# Fitting a helical minibinder against a set of strands

A leucine sits on one strand of a helix-turn-helix domain-containing protein from Halobacteria, and in the starting design, three side chains of a 63-residue minibinder gathered around it. All structures and binding effects described here were computed, not measured.

Target sequence: MTVTTEFLIRSPHLPFVGLAESLDSGQFECVHGLCLEHDARVFVVYLEPDESVTEDDLLAFDEVVEVTSLGRASGKDVYQVTIELADVVSEAFSPERFTATQMEPTVVTPEGWYEKKLFQHYEAFNGMRARCEEYGIDIDLISIAQNPSEDDESSQYGLTDRQHEALTLAISRGYYESPRQASTEELAEEMGISQPSMSSLLRRGERQLLTSTLGTEPDLNTLSS

Starting binder: SERDELKRNLIRYSRRFLKRRGFSDEEVQDAGRFVISQFRHSDDEFEPIAAVFEQLEELIRRR

Modelled complex:
Amino acid sequence: MTVTTEFLIRSPHLPFVGLAESLDSGQFECVHGLCLEHDARVFVVYLEPDESVTEDDLLAFDEVVEVTSLGRASGKDVYQVTIELADVVSEAFSPERFTATQMEPTVVTPEGWYEKKLFQHYEAFNGMRARCEEYGIDIDLISIAQNPSEDDESSQYGLTDRQHEALTLAISRGYYESPRQASTEELAEEMGISQPSMSSLLRRGERQLLTSTLGTEPDLNTLSS
Amino acid sequence: SERDELKRNLIRYSRRFLKRRGFSDEEVQDAGRFVISQFRHSDDEFEPIAAVFEQLEELIRRR
Repeated sequence: MTVTTEFLIRSPHLPFVGLAESLDSGQFECVHGLCLEHDARVFVVYLEPDESVTEDDLLAFDEVVEVTSLGRASGKDVYQVTIELADVVSEAFSPERFTATQMEPTVVTPEGWYEKKLFQHYEAFNGMRARCEEYGIDIDLISIAQNPSEDDESSQYGLTDRQHEALTLAISRGYYESPRQASTEELAEEMGISQPSMSSLLRRGERQLLTSTLGTEPDLNTLSS
Repeated sequence: SERDELKRNLIRYSRRFLKRRGFSDEEVQDAGRFVISQFRHSDDEFEPIAAVFEQLEELIRRR
């Protein structure tokens, strides 16, 4: 039974906290990316343009070893940032021991990193928390929810709540019928979001269902452990 | 446009990233085509970026 978790990671060794402290908004989003050799990690960082952060500002942080400006997306400045992690952070979050699906971008704040992740089961989450504590990294649990009963197909496939809501609405309004009975714009209005956001939710939800059922990626979101 | 600039920057980054790590010329050129295809098939600007970095991670993992 999968679990949806929200938690705060705190440690004096976390990267990017100093950047968050320097921002007027006091926070920014990032998507963690690929593991490189040793302790290096590549992140994609999204910054509000009115914060006026430059490549040189980012490179001034000791943990930052490479920065590439990628331009703008959805009104935010986008940077590729390579970070050299402290040993304790790298060990605590070793990829071979950490199996979770990122549900939303990480929010970096002066307090630490806010995460929303899907784990295959409670023991996977508890294992991550115990390992972090072993390395002196605090995990403050904000919320944890078991995906309901064995009959809940959304939990079997690793859908986020938003993706499940979007797909369920689309099905019930006949979006997937031939001929189609609802447009993406109509669905978006019902959910109170933009048409591009609705299109993105449907596409990501569809991808998640297909990969989970057809086995085209590692089986991270299945019931097996 | 902002979208065209983002696409160009991702192509340049992806090719340089793979070239520095010893990938073949064909694989480096394929990275550019992958970026173009992601932007052609999506109106979302965040999804192509995520897809590009997921692909780079996959290529490194499978080496």

That leucine was target Leu70, met by Leu6, Asn9 and Leu10 of the binder's first helix. From the third helix, Phe46, Ile49 and Phe53 covered target Tyr46, Val44 and Val42. Each mutant was built on and compared with the baseline, the best design up to that point.

## The aromatic contacts

With Tyr13Asn, Ser42Arg, Phe46Arg and Glu47Gln, the binder was predicted to rank alongside the baseline, which was retained. In a shifted pose, binder Asn13 traded the tyrosine's packing for a hydrogen bond to target Gln80 and contact with Leu70. Binder Arg46 still lay against target Tyr46 and formed a salt bridge with Glu29, perhaps offset by repulsion from target Lys76.

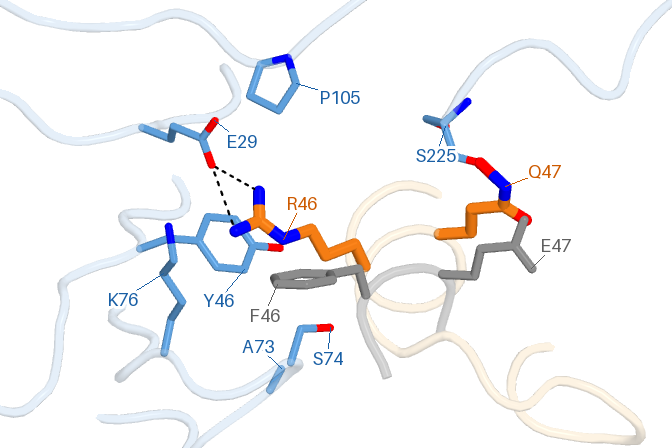
Phe46Arg and Glu47Gln near target Glu29, Tyr46 and Lys76, with old side chains gray, new ones orange and target residues blue. Here and below, any dashes link polar atoms that lie close in one sampled model; the description keeps to bonds found in a majority of the models.

The modelled interface for Phe53Met with Ile60Val was likely worse than the baseline's. Binder Phe53 had spanned target Val42, Val44 and Gln80, whereas methionine reached only Val44. Binder position 60 also lost its faint touch on target Leu34 and Leu36, so either edit may have thinned the packing.

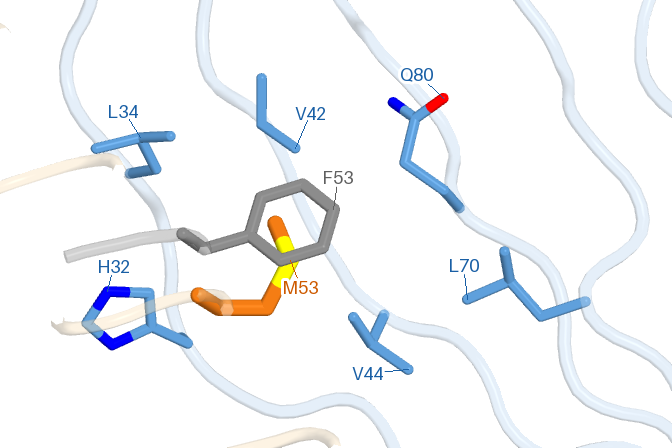
Phe53Met among target Val42, Val44 and Gln80.

## Along the first helix

With Asn9Ile and Asp44Thr, the predicted complex seemed far more loosely bound. Binder Asn9 had hydrogen-bonded to the backbone of target Leu70. Isoleucine kept the packing but has no polar side chain to make that bond, a plausible cause given that binder position 44 made no steady contact.

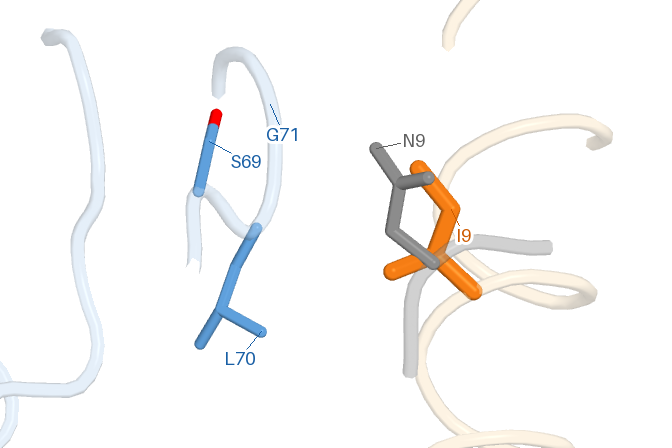
Asn9Ile beside target Ser69, Leu70 and Gly71.

The Glu2Lys and Arg21Met mutant was predicted to rank far below the baseline, and could not be placed reliably. Binder Glu2 had formed a salt bridge with target Arg72, so lysine may have turned attraction into repulsion. Binder Arg21 had only grazed target Leu36.

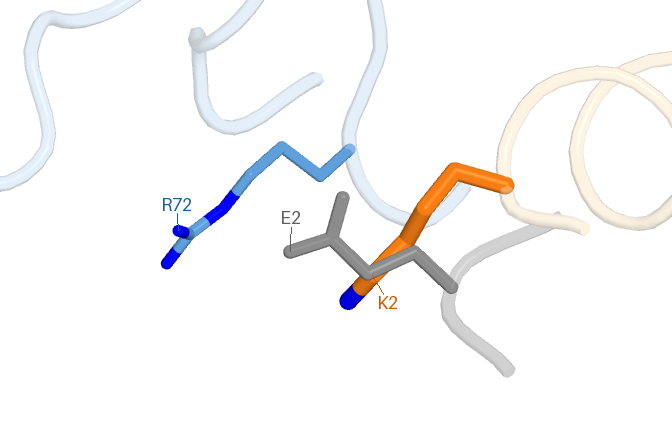
Glu2Lys with target Arg72.

For Leu6Glu, Tyr13Phe, Phe17Glu and Glu45Asp, the computed interface was much worse, with no dependable pose. Binder Leu6 had rested on target Leu70, and binder Phe17 on target Leu34 and Leu36. Burying carboxylates against leucines is costly, though four simultaneous edits left the cause uncertain.

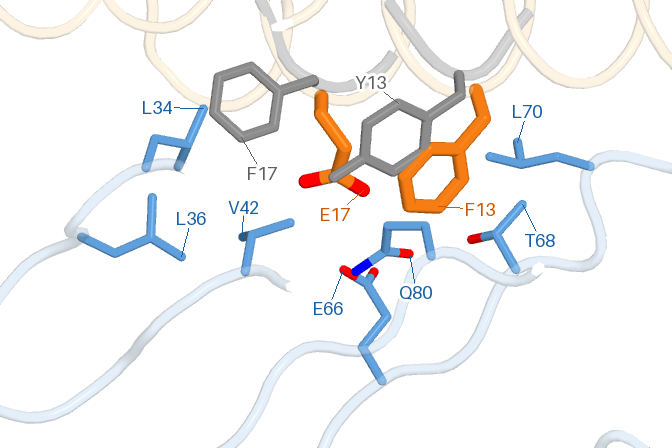
Tyr13Phe and Phe17Glu, overlaid on the baseline pose near target Leu34, Leu36, Thr68 and Gln80.

## Backbone contacts at target Cys35 and Ser74

With Arg21Ala and Glu57Gln, the modelled complex seemed more tightly bound, and this mutant became the baseline. Binder Gln57 kept the glutamate's packing on target Leu34 and added a hydrogen bond to the Cys35 backbone. An amide can donate such a bond where a carboxylate cannot, which may explain the gain. Binder Phe53 also reached target Leu34, while Ala21 made no steady contact.

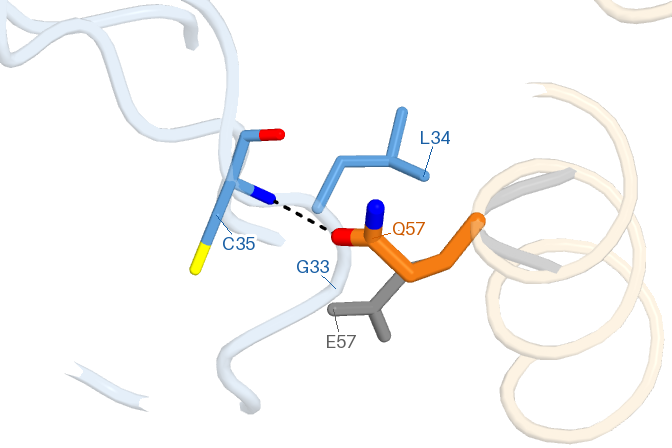
Glu57Gln beside target Gly33, Leu34 and Cys35, with the old binder overlaid on the new pose.

Glu2Gln with Glu45Ile was predicted to rank far below this baseline. Binder Gln2 still touched target Arg72, but Ile45 exchanged hydrogen bonds to target Ser74 for packing. The pose moved, and binder Leu10 left target Leu70. The new nonpolar contacts apparently did not repay those losses.

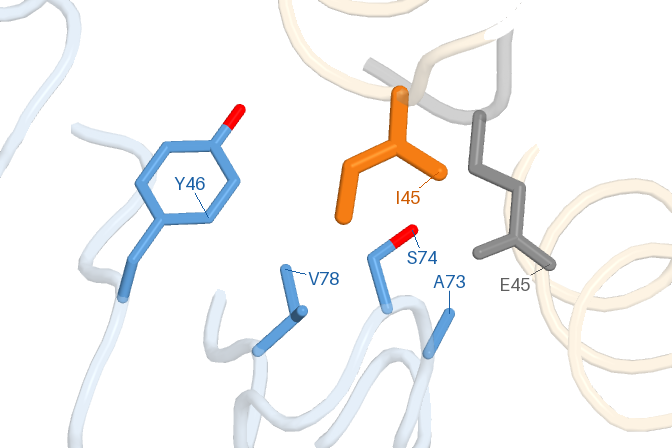
Glu45Ile near target Tyr46, Ala73 and Ser74.

## The interface rim and the second helix

The computed interface for Glu2Asp, Arg40Pro, His41Lys and Glu58Ser was far worse. Binder Asp2 stayed against target Arg72, and the other edited positions had no steady contacts before or after. Proline may have disrupted the second helix, shifting the pose.

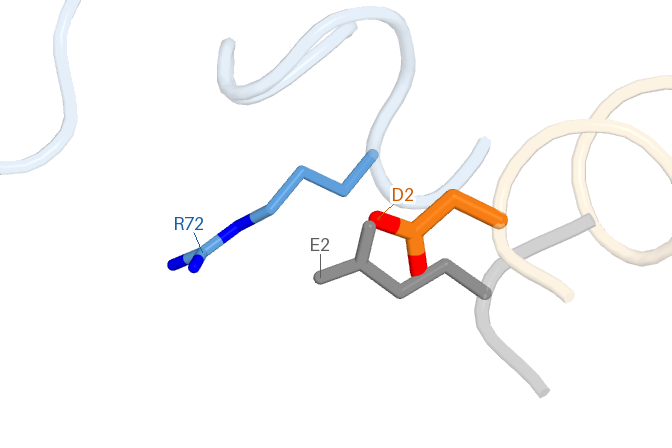
Glu2Asp beside target Arg72.

With Phe34Ser and Leu56Trp, the complex was expected to be much more loosely bound. Binder Trp56 touched target Leu34 as the leucine had, but the pose shifted and binder Leu10 and Phe53 both left target Leu70. Tryptophan's bulk, or the loss of Phe34 from the binder's second helix, may have altered how the helices packed.

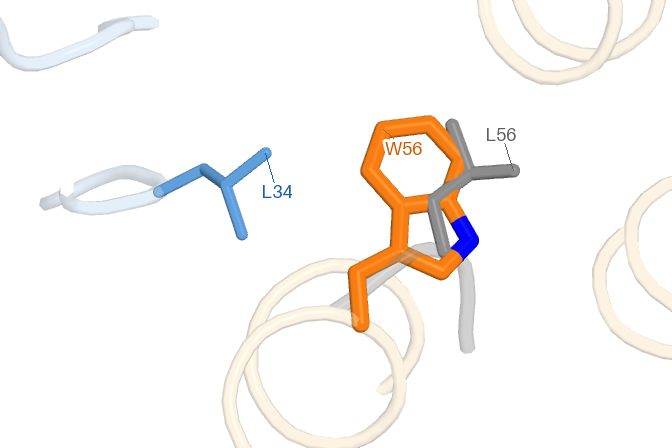
Leu56Trp beside target Leu34.

Glu5Phe, Phe34Gly, His41Val and Glu47Tyr put the binder far below the baseline in the predictions, with no trustworthy placement. Of the original residues, only Glu5 had even brushed the target, at Leu70, so contacts explained little. Glycine may have destabilized the second helix.

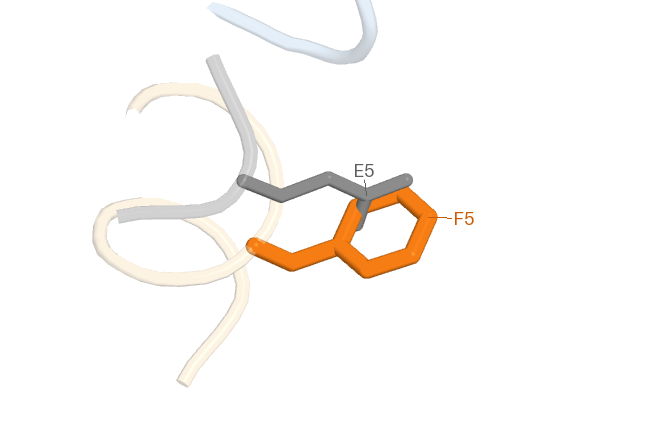
Glu5Phe overlaid on the baseline pose, with no target residue close enough to draw.

The modelled interface for Phe34Leu with Arg61Lys was also far worse. Neither binder position had a steady target contact, yet the pose shifted. Every mutant that replaced binder Phe34 fared badly, suggesting that its ring supported the fold, though it was never edited alone.

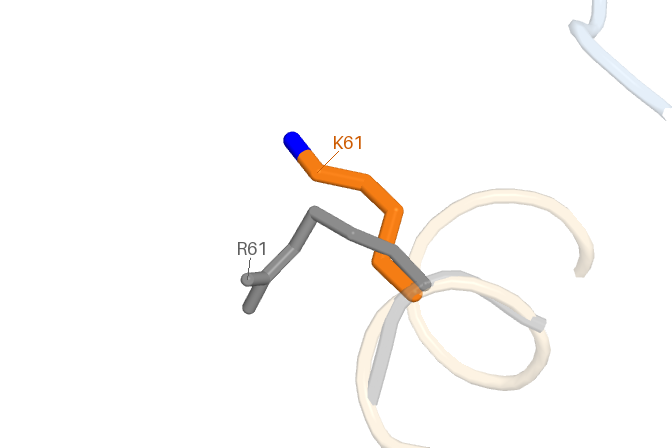
Arg61Lys, with the old binder overlaid on the new pose and no target residue nearby.

## Around target Tyr46

With Glu2Asp, Phe46Met, Glu54Ala and Ile60Leu, the predicted complex seemed more tightly bound, and all four edits entered the baseline. Binder Met46 kept contact with target Tyr46 but not Ser74, and in the shifted pose binder Ile49 reached Tyr46 too. Binder Leu60 grazed target Cys35 and Leu36, while Asp2 stayed on target Arg72. The third helix may have seated better, but no single edit could be credited.

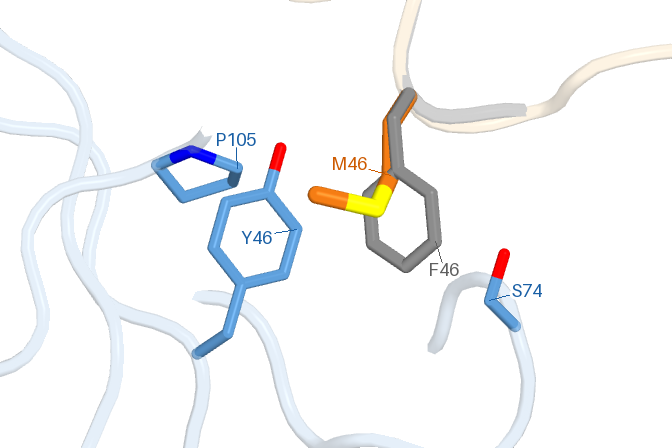
Phe46Met near target Tyr46, Ser74 and Pro105, with the old binder overlaid on the new pose.

The Arg15Gln, Lys19Arg, Met46His and Arg62Ala mutant was predicted to rank level with the baseline and was not kept. Binder His46 added hydrogen bonds to target Tyr46 and Ser74, but binder Ile49 lost its packing on that tyrosine, perhaps an even trade. The other edited positions made no steady contact.

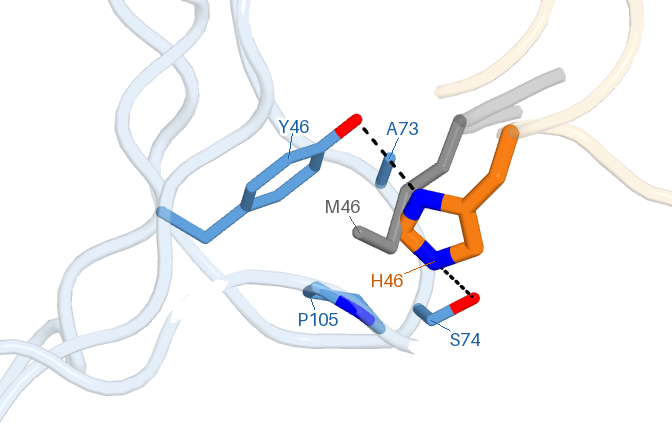
Met46His beside target Tyr46 and Ser74.

For Glu45Gln, Ile49Leu, Ala54Arg and Gln57Leu, the computed interface was far worse, and no reliable pose emerged. Leucine could not reproduce binder Gln57's bond to the target Cys35 backbone. The edits also altered binder Glu45, bonded to target Ser74, and binder Ile49, packed against target Val44 and Tyr46, so several losses may have combined.

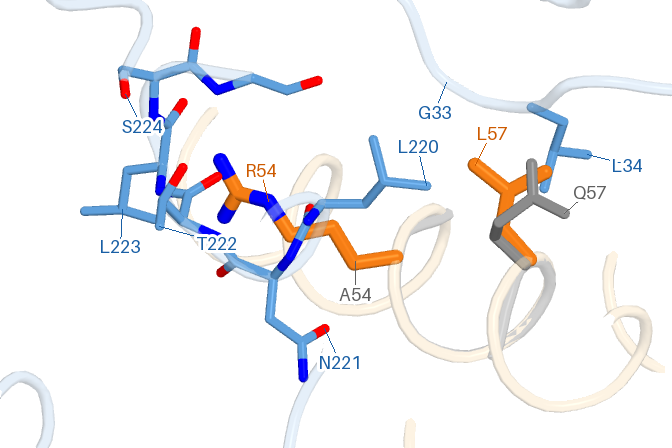
Gln57Leu and Ala54Arg, overlaid on the baseline pose near target Gly33, Leu34 and Leu220 to Ser225.

## The target strand from Glu66 to Leu70

With Glu5Asp and Glu58Asp, the modelled complex seemed about as tightly bound, and the baseline stood. Both edits shortened a side chain while keeping its charge. Binder position 5 still only brushed target Leu70, and position 58 still had no steady partner.

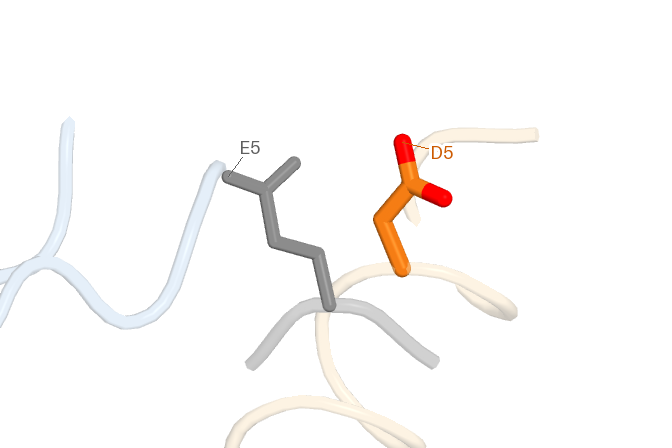
Glu5Asp, with no target residue close enough to draw.

Asn9Gln with Glu47Trp was predicted to rank far below the baseline. Binder Gln9 lay against target Leu70 but lost the backbone hydrogen bond, suggesting that one extra methylene misplaced the amide. Binder Trp47 made no steady contact, though an indirect effect remained possible.

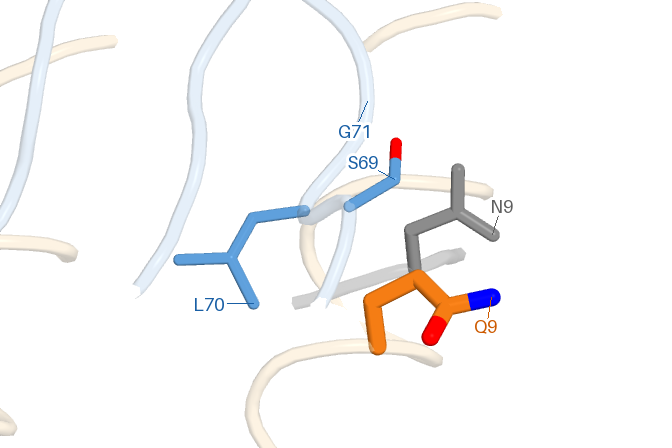
Asn9Gln beside target Ser69, Leu70 and Gly71.

The computed interface for Arg20Glu with Met46Glu was likely equal to the baseline's, and neither edit was kept. Binder position 20 lost its salt bridge to target Glu66, which apparently mattered little. Binder Glu46 still rested on target Tyr46, although Ile49 no longer did.

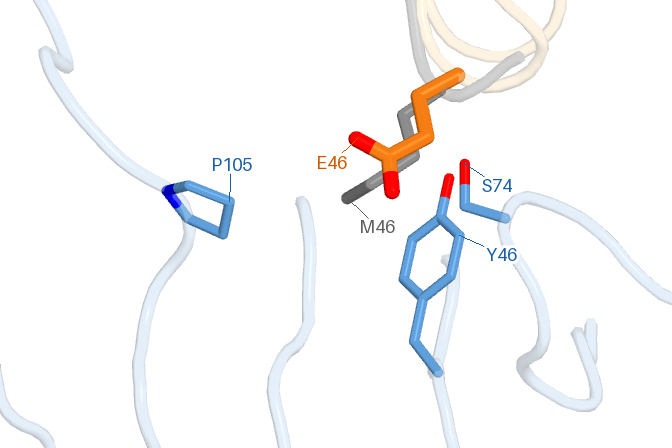
Met46Glu near target Tyr46, Ser74 and Pro105.

With Asn9His and Leu56Val, the predicted complex seemed far more loosely bound, and its pose was uncertain. Histidine may not have fitted where binder Asn9 bonded to the target Leu70 backbone. Binder Leu56 had only grazed target Leu34, but valine suits helices less well and could have contributed.

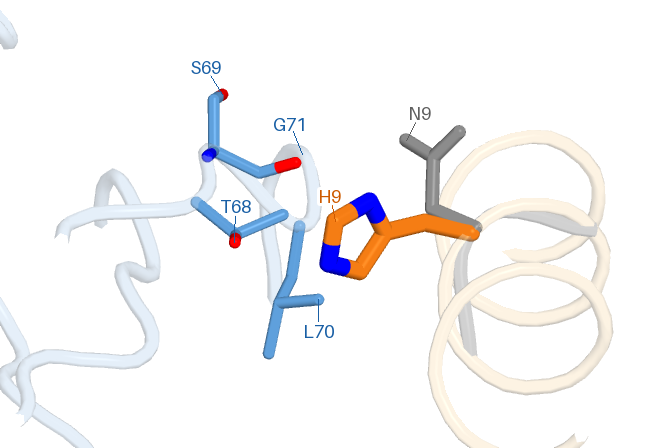
Asn9His overlaid on the baseline pose beside target Thr68 to Gly71.

## The whole interface

The best design carried Glu2Asp, Arg21Ala, Phe46Met, Glu54Ala, Glu57Gln and Ile60Leu. It was predicted to rank far above the start, with a confidently modelled interface.

Final binder: SDRDELKRNLIRYSRRFLKRAGFSDEEVQDAGRFVISQFRHSDDEMEPIAAVFAQLQELLRRR

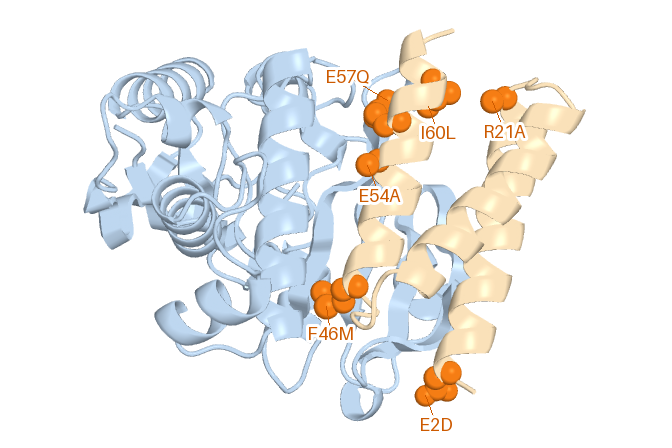
The final complex, with the target pale blue, the binder pale orange and side chains that differ from the start as orange spheres.

The predictions favored nonpolar packing across the target's strands, pinned by hydrogen bonds to its backbone. The packing came from binder Leu6 and Leu10 on target Leu70, binder Phe17 on target Leu34 and Leu36, and binder Ile49 and a broad Phe53 ring around target Val44. The backbone bonds came from binder Asn9, Glu45 and Gln57, reaching target Leu70, Ser74 and Cys35 respectively.

Binder position 46 accepted varied side chains that stayed against target Tyr46, and the Arg20 salt bridge looked dispensable. Since edits always came in groups, the cautions are inferences: avoid replacing the backbone-bonding side chains, putting charge against the target's leucines, facing target Arg72 with lysine, or disturbing the binder's second helix by adding proline or removing Phe34.